Fitting a minibinder to an Hpt domain

A protein surface that places acidic side chains beside hydrophobic ones poses a chemical problem: a partner gains by shielding the nonpolar groups from water, but pays for any carboxylate it buries without compensation. The largely helical site considered here, on an Hpt domain-containing protein from Roseibacillus ishigakijimensis, is such a surface, and its partner is an 83-residue minibinder. Every structure and binding verdict below comes from computation rather than experiment.

The target sequence is: MTMDDLIDEDYLQSLGGREDEEIGLVLEDFLSGLPDSAHSLRQRLEAGERERVREEAHALKGSARMCGFAAIGNKAAELEEMAAGGQALPEGEQWSEDVVKLGEATQRALR

The starting binder sequence is: SPREELERNLRKFSEAVERDPDRVARTMREALASRPASTPVVRRLERRLAAAGSPREFFAGLSPHGLVVVFLAFAPALLRLIN

The predicted pose of the binder on its target:
Amino acid sequence: MTMDDLIDEDYLQSLGGREDEEIGLVLEDFLSGLPDSAHSLRQRLEAGERERVREEAHALKGSARMCGFAAIGNKAAELEEMAAGGQALPEGEQWSEDVVKLGEATQRALR
Amino acid sequence: SPREELERNLRKFSEAVERDPDRVARTMREALASRPASTPVVRRLERRLAAAGSPREFFAGLSPHGLVVVFLAFAPALLRLIN
């Protein structure tokens, strides 16, 4: 996975760039909360709560894309689509681990 | 496009602030109560909101850049507010 896959650089530049102190703080704020979001979705997946999965994946997708975090946003969009379409949902532990790893990679790409 | 979507959402947010700044501030405070409140940007915004004489004064003191920062910092709650 390349840096371009993780972060939409053109989008972030339109916000003032990641070097902007306040934008940088917002990006870090999102990433700091990502493990909690992943944990919540893991629990919904394990419980088979399909509509709750759709709702939380939709929210994560929106927040991630507004931060320019393309890979996280796309990961959430895929889950939202699976939940909305009645498809088999991914295994919760693996899915949440993948999201946390994307967050860590995104954090490294921001440095 | 994400930029066009951001611009639409910021326009709706600005209109919500103009129409009912107290409701927007209430939404932000409710979001703060429901999440870990330790990140630097959230603490900074919380202190500024509390130090302002009113929600209207808080928002009136924001530059366009500041409005973007507030919107993104509280995006989940504010996206629901503006729908």

Each mutant is compared with the parent sequence, meaning the best design so far. The starting binder is the first parent, and swaps are carried forward only when they improve predicted binding.

The first swap, L72V, shortens a leucine in the binder's fifth helix that rests against target Val26 and Met66. The resulting complex is likely far looser than that of the parent sequence. The mutant cannot be placed reliably on the target, so its contacts are unknown. A reasonable inference is that this hydrophobic patch suits the particular reach and shape of leucine, which the β-branched valine does not reproduce.

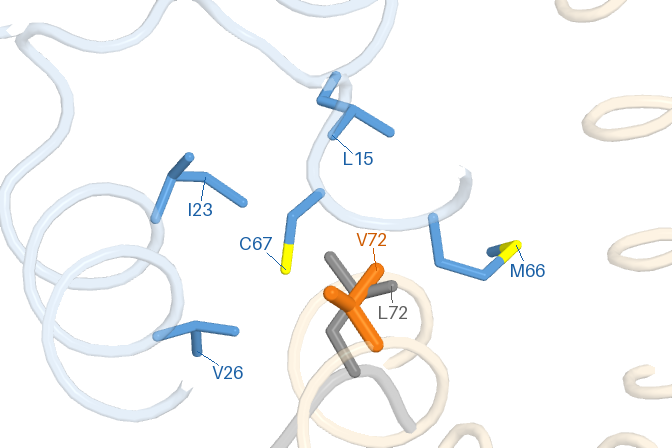
The L72V swap, with the old side chain in gray, the new one in orange, and target Leu15, Ile23, Val26, Met66 and Cys67 in blue. Throughout, dashed lines are the polar contacts of just the one model drawn; the discussion ignores those that don't recur across predictions.

R35V/R44Y replaces binder Arg35, a loop residue salt-bridged to target Asp29, and Arg44, which pairs with target Glu22 from the third helix. With these swaps installed, the design is predicted to be a much inferior binder. No dependable bound arrangement emerges. Removing positive charge opposite an acidic surface may contribute, as may the shapes of the new side chains, but neither swap can be blamed separately.

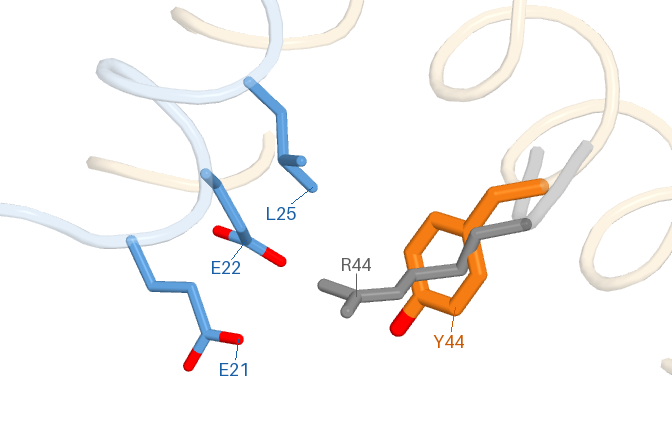
The R44Y swap, shown with target Glu21, Glu22 and Leu25.

A73S adds a hydroxyl to a fifth-helix alanine that only grazes target Val26 and Asp29. For this mutant, computed affinity falls relative to the parent sequence. Ser73 stays marginally in touch with Val26, and binder Phe71 now meets target Met66. A polar group may be unwelcome beside the valine, although these small contact changes do not settle the cause.

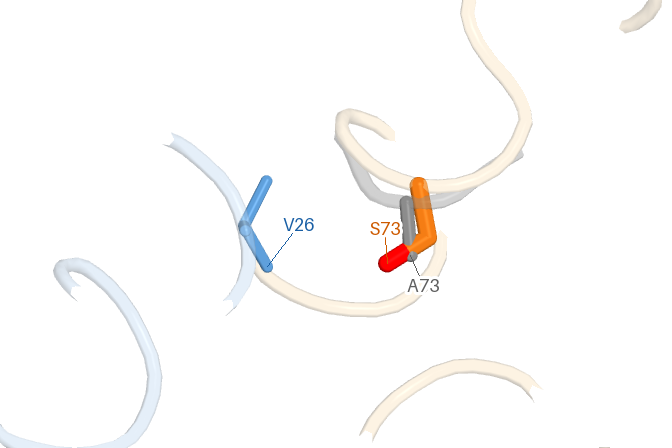
The A73S swap, shown with target Val26.

In the same helix, V69H puts an imidazole ring in place of a valine that lies against target Glu22. Binding is expected to decrease sharply relative to the parent sequence. The model offers no trustworthy placement of the binder. Although histidine can hydrogen-bond to a carboxylate, there may be room here only for a compact side chain.

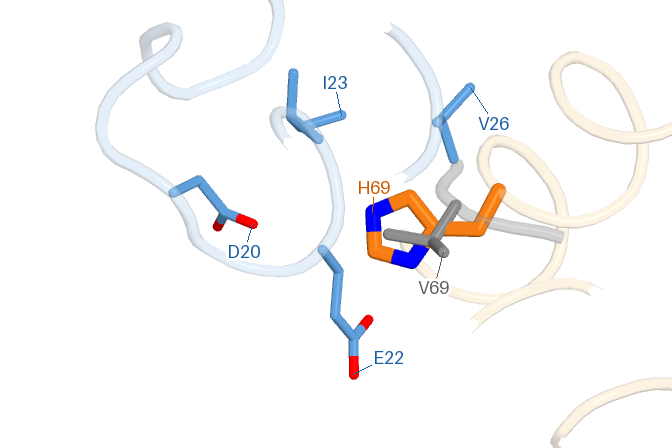
The V69H swap, shown with target Asp20, Glu22, Ile23 and Val26.

P2W/R35H alters both the first-helix proline that sits against target Tyr11 and the loop arginine paired with target Asp29. The predicted verdict is that the pair strongly destabilizes binding. The geometry of the complex is too uncertain to interpret. Tryptophan adds considerable bulk, and histidine is shorter than arginine and mostly uncharged, so either swap could be responsible.

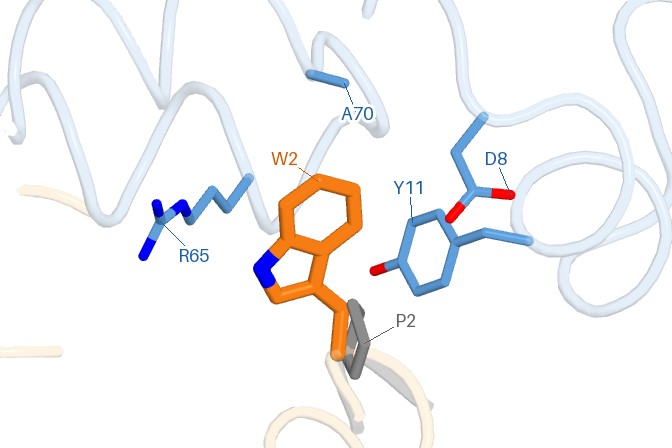
The P2W swap, shown with target Asp8, Tyr11, Arg65 and Ala70.

L6I/A73S changes a first-helix leucine that contacts target Tyr11 and Met66, and again replaces the alanine near target Val26 and Asp29. In sum, the modelled change is neutral, and the parent sequence is retained. Ile6 keeps the leucine's partners and also reaches target Arg65, while Ser73 just brushes Val26. Binder Pro2 shifts from Tyr11 to Arg65, and binder Arg3 lies against Tyr11 and forms a salt bridge with target Asp8. Because A73S alone is unfavorable, L6I appears to offset its cost, perhaps through this rearrangement of the first helix.

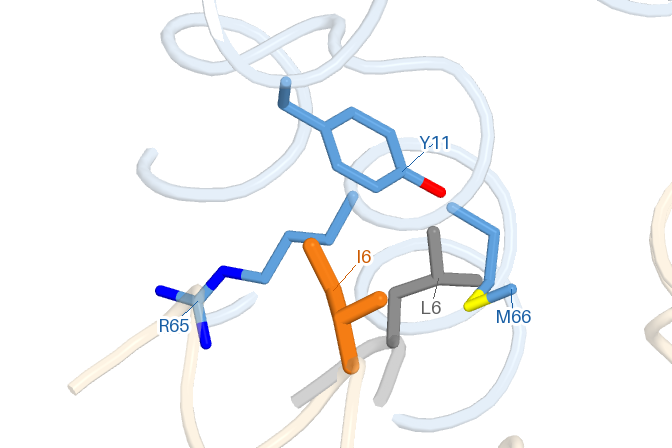
The L6I swap, with the old binder laid onto the new pose, shown with target Tyr11, Arg65 and Met66.

V68R introduces a long, charged side chain at a fifth-helix valine that has only glancing contact with target Leu15 and Ile23. The complex is likely about as tight as that of the parent sequence, so the swap is not kept. Arg68 settles against Leu15, presumably through its aliphatic stem, while binder Leu72 loses contact with target Val26. The gain and the loss may roughly cancel.

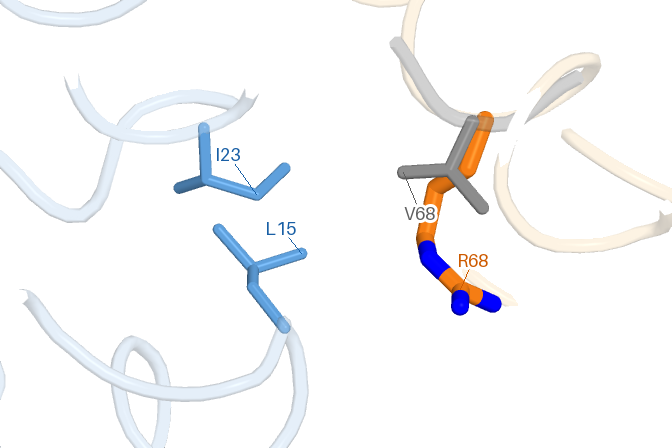
The V68R swap, shown with target Leu15 and Ile23.

V68H exchanges that same valine, at the edge of target Leu15 and Ile23, for a polar ring. With histidine installed, the design is expected to be an inferior binder. His68 finds no lasting partner, and binder Leu72 again parts from target Val26, although binder Phe71 gains contact with target Met66. Unlike arginine, histidine seems to disturb the neighboring packing without supplying any of its own.

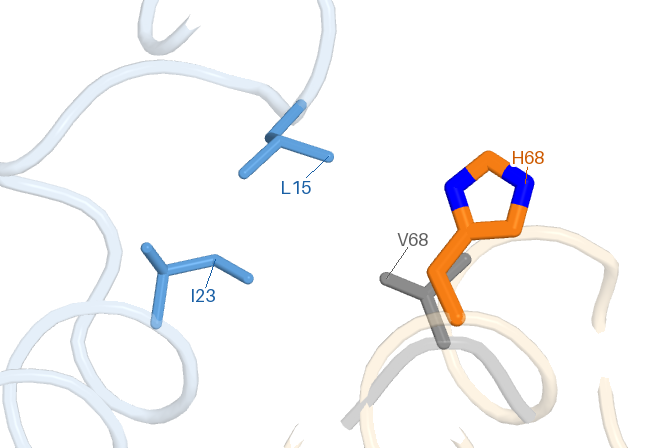
The V68H swap, shown with target Leu15 and Ile23.

L72F enlarges the binder leucine that spans target Val26 and Met66. Predicted affinity falls steeply relative to the parent sequence. As with valine at this position, no credible binding mode is found. Since a smaller and a larger hydrophobic residue both fare badly, the position appears to select for shape as well as nonpolar character.

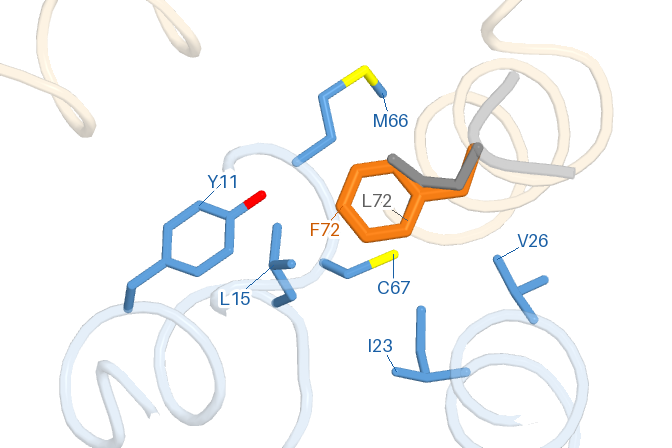
The L72F swap, shown with target Tyr11, Leu15, Ile23, Val26, Met66 and Cys67.

R35S/T39S trims two binder loop residues that engage target Asp29, Arg35 through a salt bridge and Thr39 through hydrogen bonding and close packing. Once both are serine, binding is expected to decrease relative to the parent sequence. Ser39 preserves the threonine's interactions, whereas Ser35 has no persistent contact with the target. Reduced positive charge near Asp29 is a plausible cause, but the missing threonine methyl group could also matter.

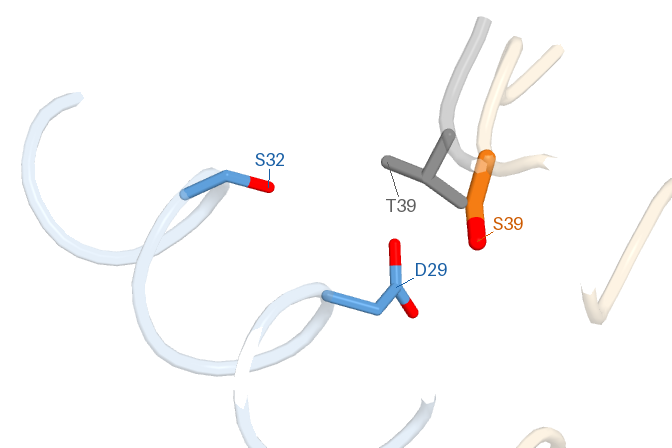
The T39S swap, shown with target Asp29 and Ser32.

V42R places an arginine in the binder's third helix, where valine only skims target Asp29. The swap is predicted to stabilize binding, and this mutant becomes the parent sequence. Arg42 itself remains at the fringe of Asp29, and the changes occur elsewhere. Binder Arg3 hydrogen-bonds to the backbone and side chain of target Ser14, and binder Arg48 pairs with target Glu22, while the bridges from binder Arg35 to Asp29 and from binder Arg44 to Glu22 disappear. Extra positive charge may suit the acidic surface generally, but no direct contact of Arg42 explains the gain.

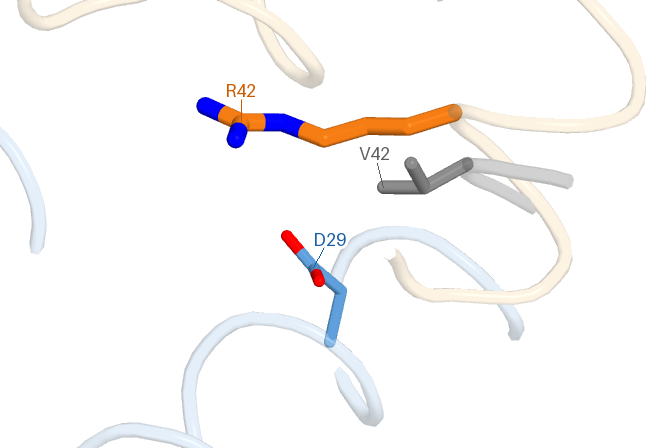
The V42R swap, shown with target Asp29.

On this new background, R3K/A73N replaces the first-helix arginine that lies against and hydrogen-bonds to target Ser14, along with the alanine bordering target Val26 and Asp29. The computed result is a large setback. The binder has no well-defined position on the target. Lysine may fail to reproduce the hydrogen bonds of a guanidinium group, and asparagine may be too large or polar for position 73, but these effects cannot be separated.

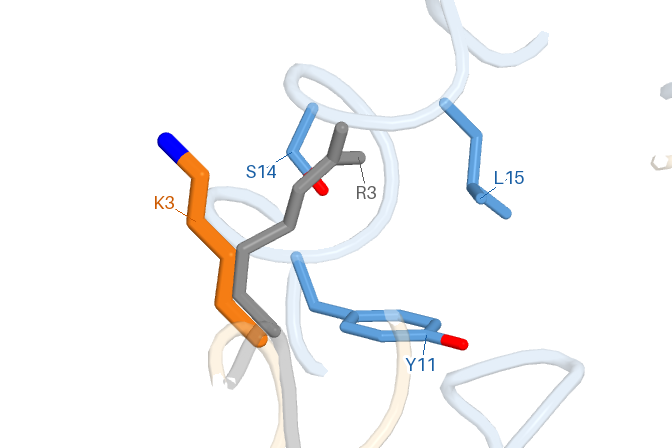
The R3K swap, shown with target Tyr11, Ser14 and Leu15.

R26A removes a second-helix arginine that makes no sustained contact with the target. The complex is likely no different in strength from that of the parent sequence, which stays in place. Ala26 is similarly uninvolved, suggesting that positive charge counts for little this far from the interface.

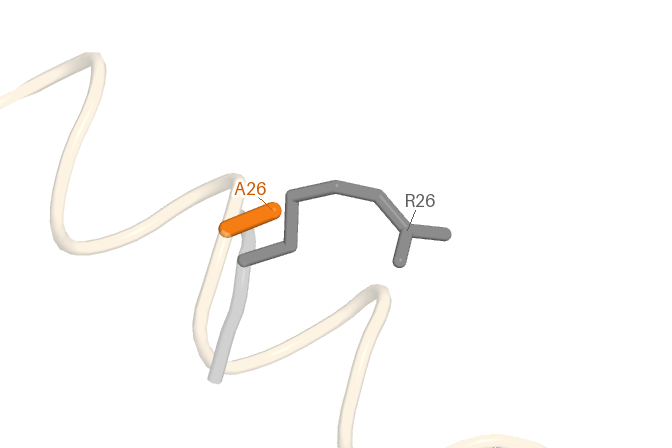
The R26A swap, with no target residue near enough to be drawn.

L32A truncates another second-helix residue, a leucine that likewise lacks a regular partner on the target. With this swap installed, the design is predicted to be a poorer binder. Ala32 also stays clear of the target, yet binder Arg3 loses its hydrogen bonds and packing with target Ser14. The leucine may support the binder's own fold and thereby help position the first helix, although the interface contacts cannot establish this.

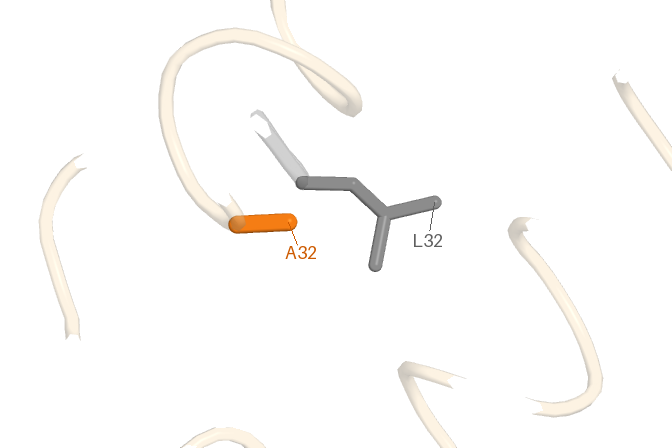
The L32A swap, with no target residue near enough to be drawn.

T39R/V68I changes the loop threonine that touches and hydrogen-bonds to target Asp29, together with the fifth-helix valine that lightly brushes target Leu15. For this mutant, predicted affinity rises, and both swaps join V42R in the parent sequence. Arg39 lies along Asp29, forming a salt bridge with its carboxylate and a hydrogen bond to its backbone, while Ile68 only grazes target Ile23. The backbone of binder Val41 also bonds to Asp29, and binder His65 gains hydrogen bonding and packing with target Glu22. In exchange, binder Arg3 fits less closely against target Ser14, and binder Arg44 and Arg48 lose salt bridges to target Glu21 and Glu22, respectively. Fuller engagement of Asp29 is an attractive explanation, but neither swap is tested alone.

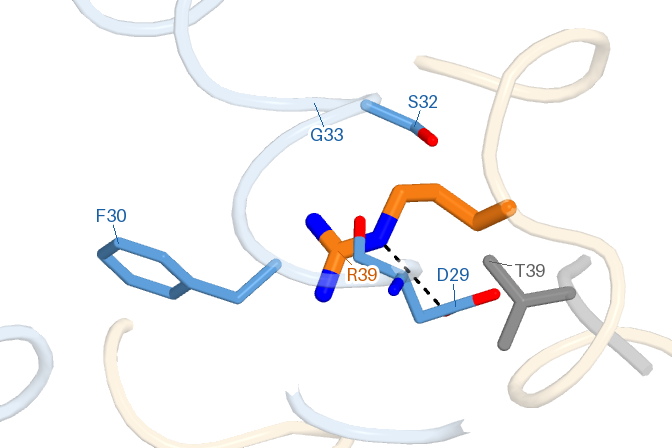
The T39R swap, shown with target Asp29, Phe30, Ser32 and Gly33.

F71M/L79M substitutes two fifth-helix residues, Phe71 at the margin of target Met66 and Leu79 against target Gly62. Binding is expected to decrease greatly relative to the parent sequence. Both methionines nevertheless contact Met66, and Met79 retains Gly62. In the binder's first helix, Glu5 and Leu6 leave Met66, Asn9 meets it, Leu6 reaches target Leu15, and Arg3 loses its bond to the backbone of target Ser14. The methionines may compete with that helix for Met66, so that new local contacts come at the expense of the overall fit.

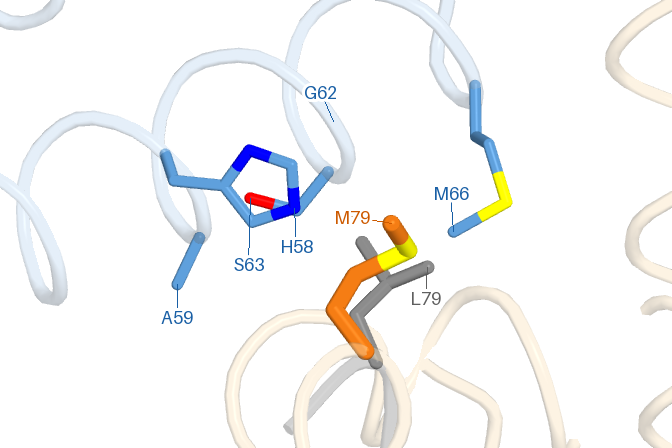
The L79M swap, shown with target His58, Ala59, Gly62, Ser63 and Met66.

L6W/R39K replaces the binder leucine nestled against target Tyr11 and Met66 and the loop arginine that holds target Asp29 by both side chain and backbone. The modelled verdict is a severe destabilization of binding. No reliable structure of the complex is obtained. Tryptophan may overfill a space that accepts leucine or isoleucine, and lysine keeps the charge of arginine without its hydrogen-bonding geometry, so either or both could be at fault.

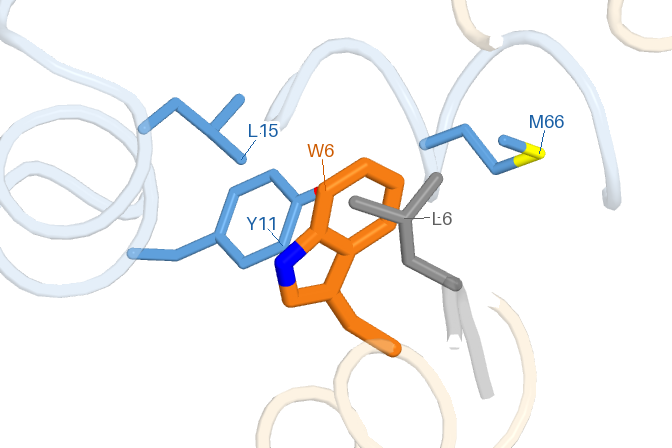
The L6W swap, shown with target Tyr11, Leu15 and Met66.

The best design overall is T39R/V42R/V68I, which has a confidently modelled interface and is predicted to bind far better than the starting binder.

Its sequence is: SPREELERNLRKFSEAVERDPDRVARTMREALASRPASRPVRRRLERRLAAAGSPREFFAGLSPHGLIVVFLAFAPALLRLIN

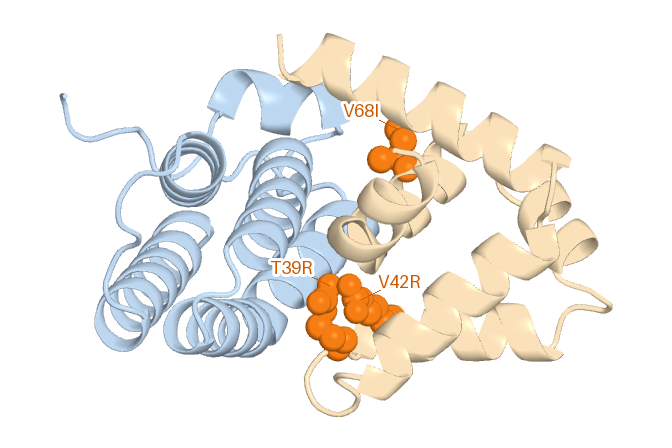
The whole final complex, with the target in pale blue, the binder in pale orange, and the side chains changed by T39R/V42R/V68I as orange spheres.

The predictions favor a binder that offers positive charge and hydrogen-bond donors around target Asp29. Arginine is preferred at binder position 42 and, in combination with Ile68, at position 39, while the backbones of binder Val41 and Arg42 also bond to the aspartate. At the other acidic patch, binder His65 hydrogen-bonds to target Asp20 and Glu22, and the compact binder Val69 rests against Glu22. Individual salt bridges seem negotiable, since some vanish as the design improves, but every mutant that removes an arginine from the interface fares worse, always in company with another swap.

The nonpolar surface formed by target Tyr11, Val26 and Met66 appears to call for closely fitted aliphatic side chains: leucine at binder position 72, and leucine or possibly isoleucine at position 6. Around them, binder Pro2 meets Tyr11, binder Arg3 bonds to target Ser14, and binder Ala75, Pro76 and Leu79 cover target Ser63 and Gly62. The predictions also favor keeping binder Ala73 small and nonpolar, and retaining binder Leu32 despite its distance from the target. They weigh against bulky rings in place of the fitted side chains, histidine at binder position 68 or 69, and paired methionines at positions 71 and 79.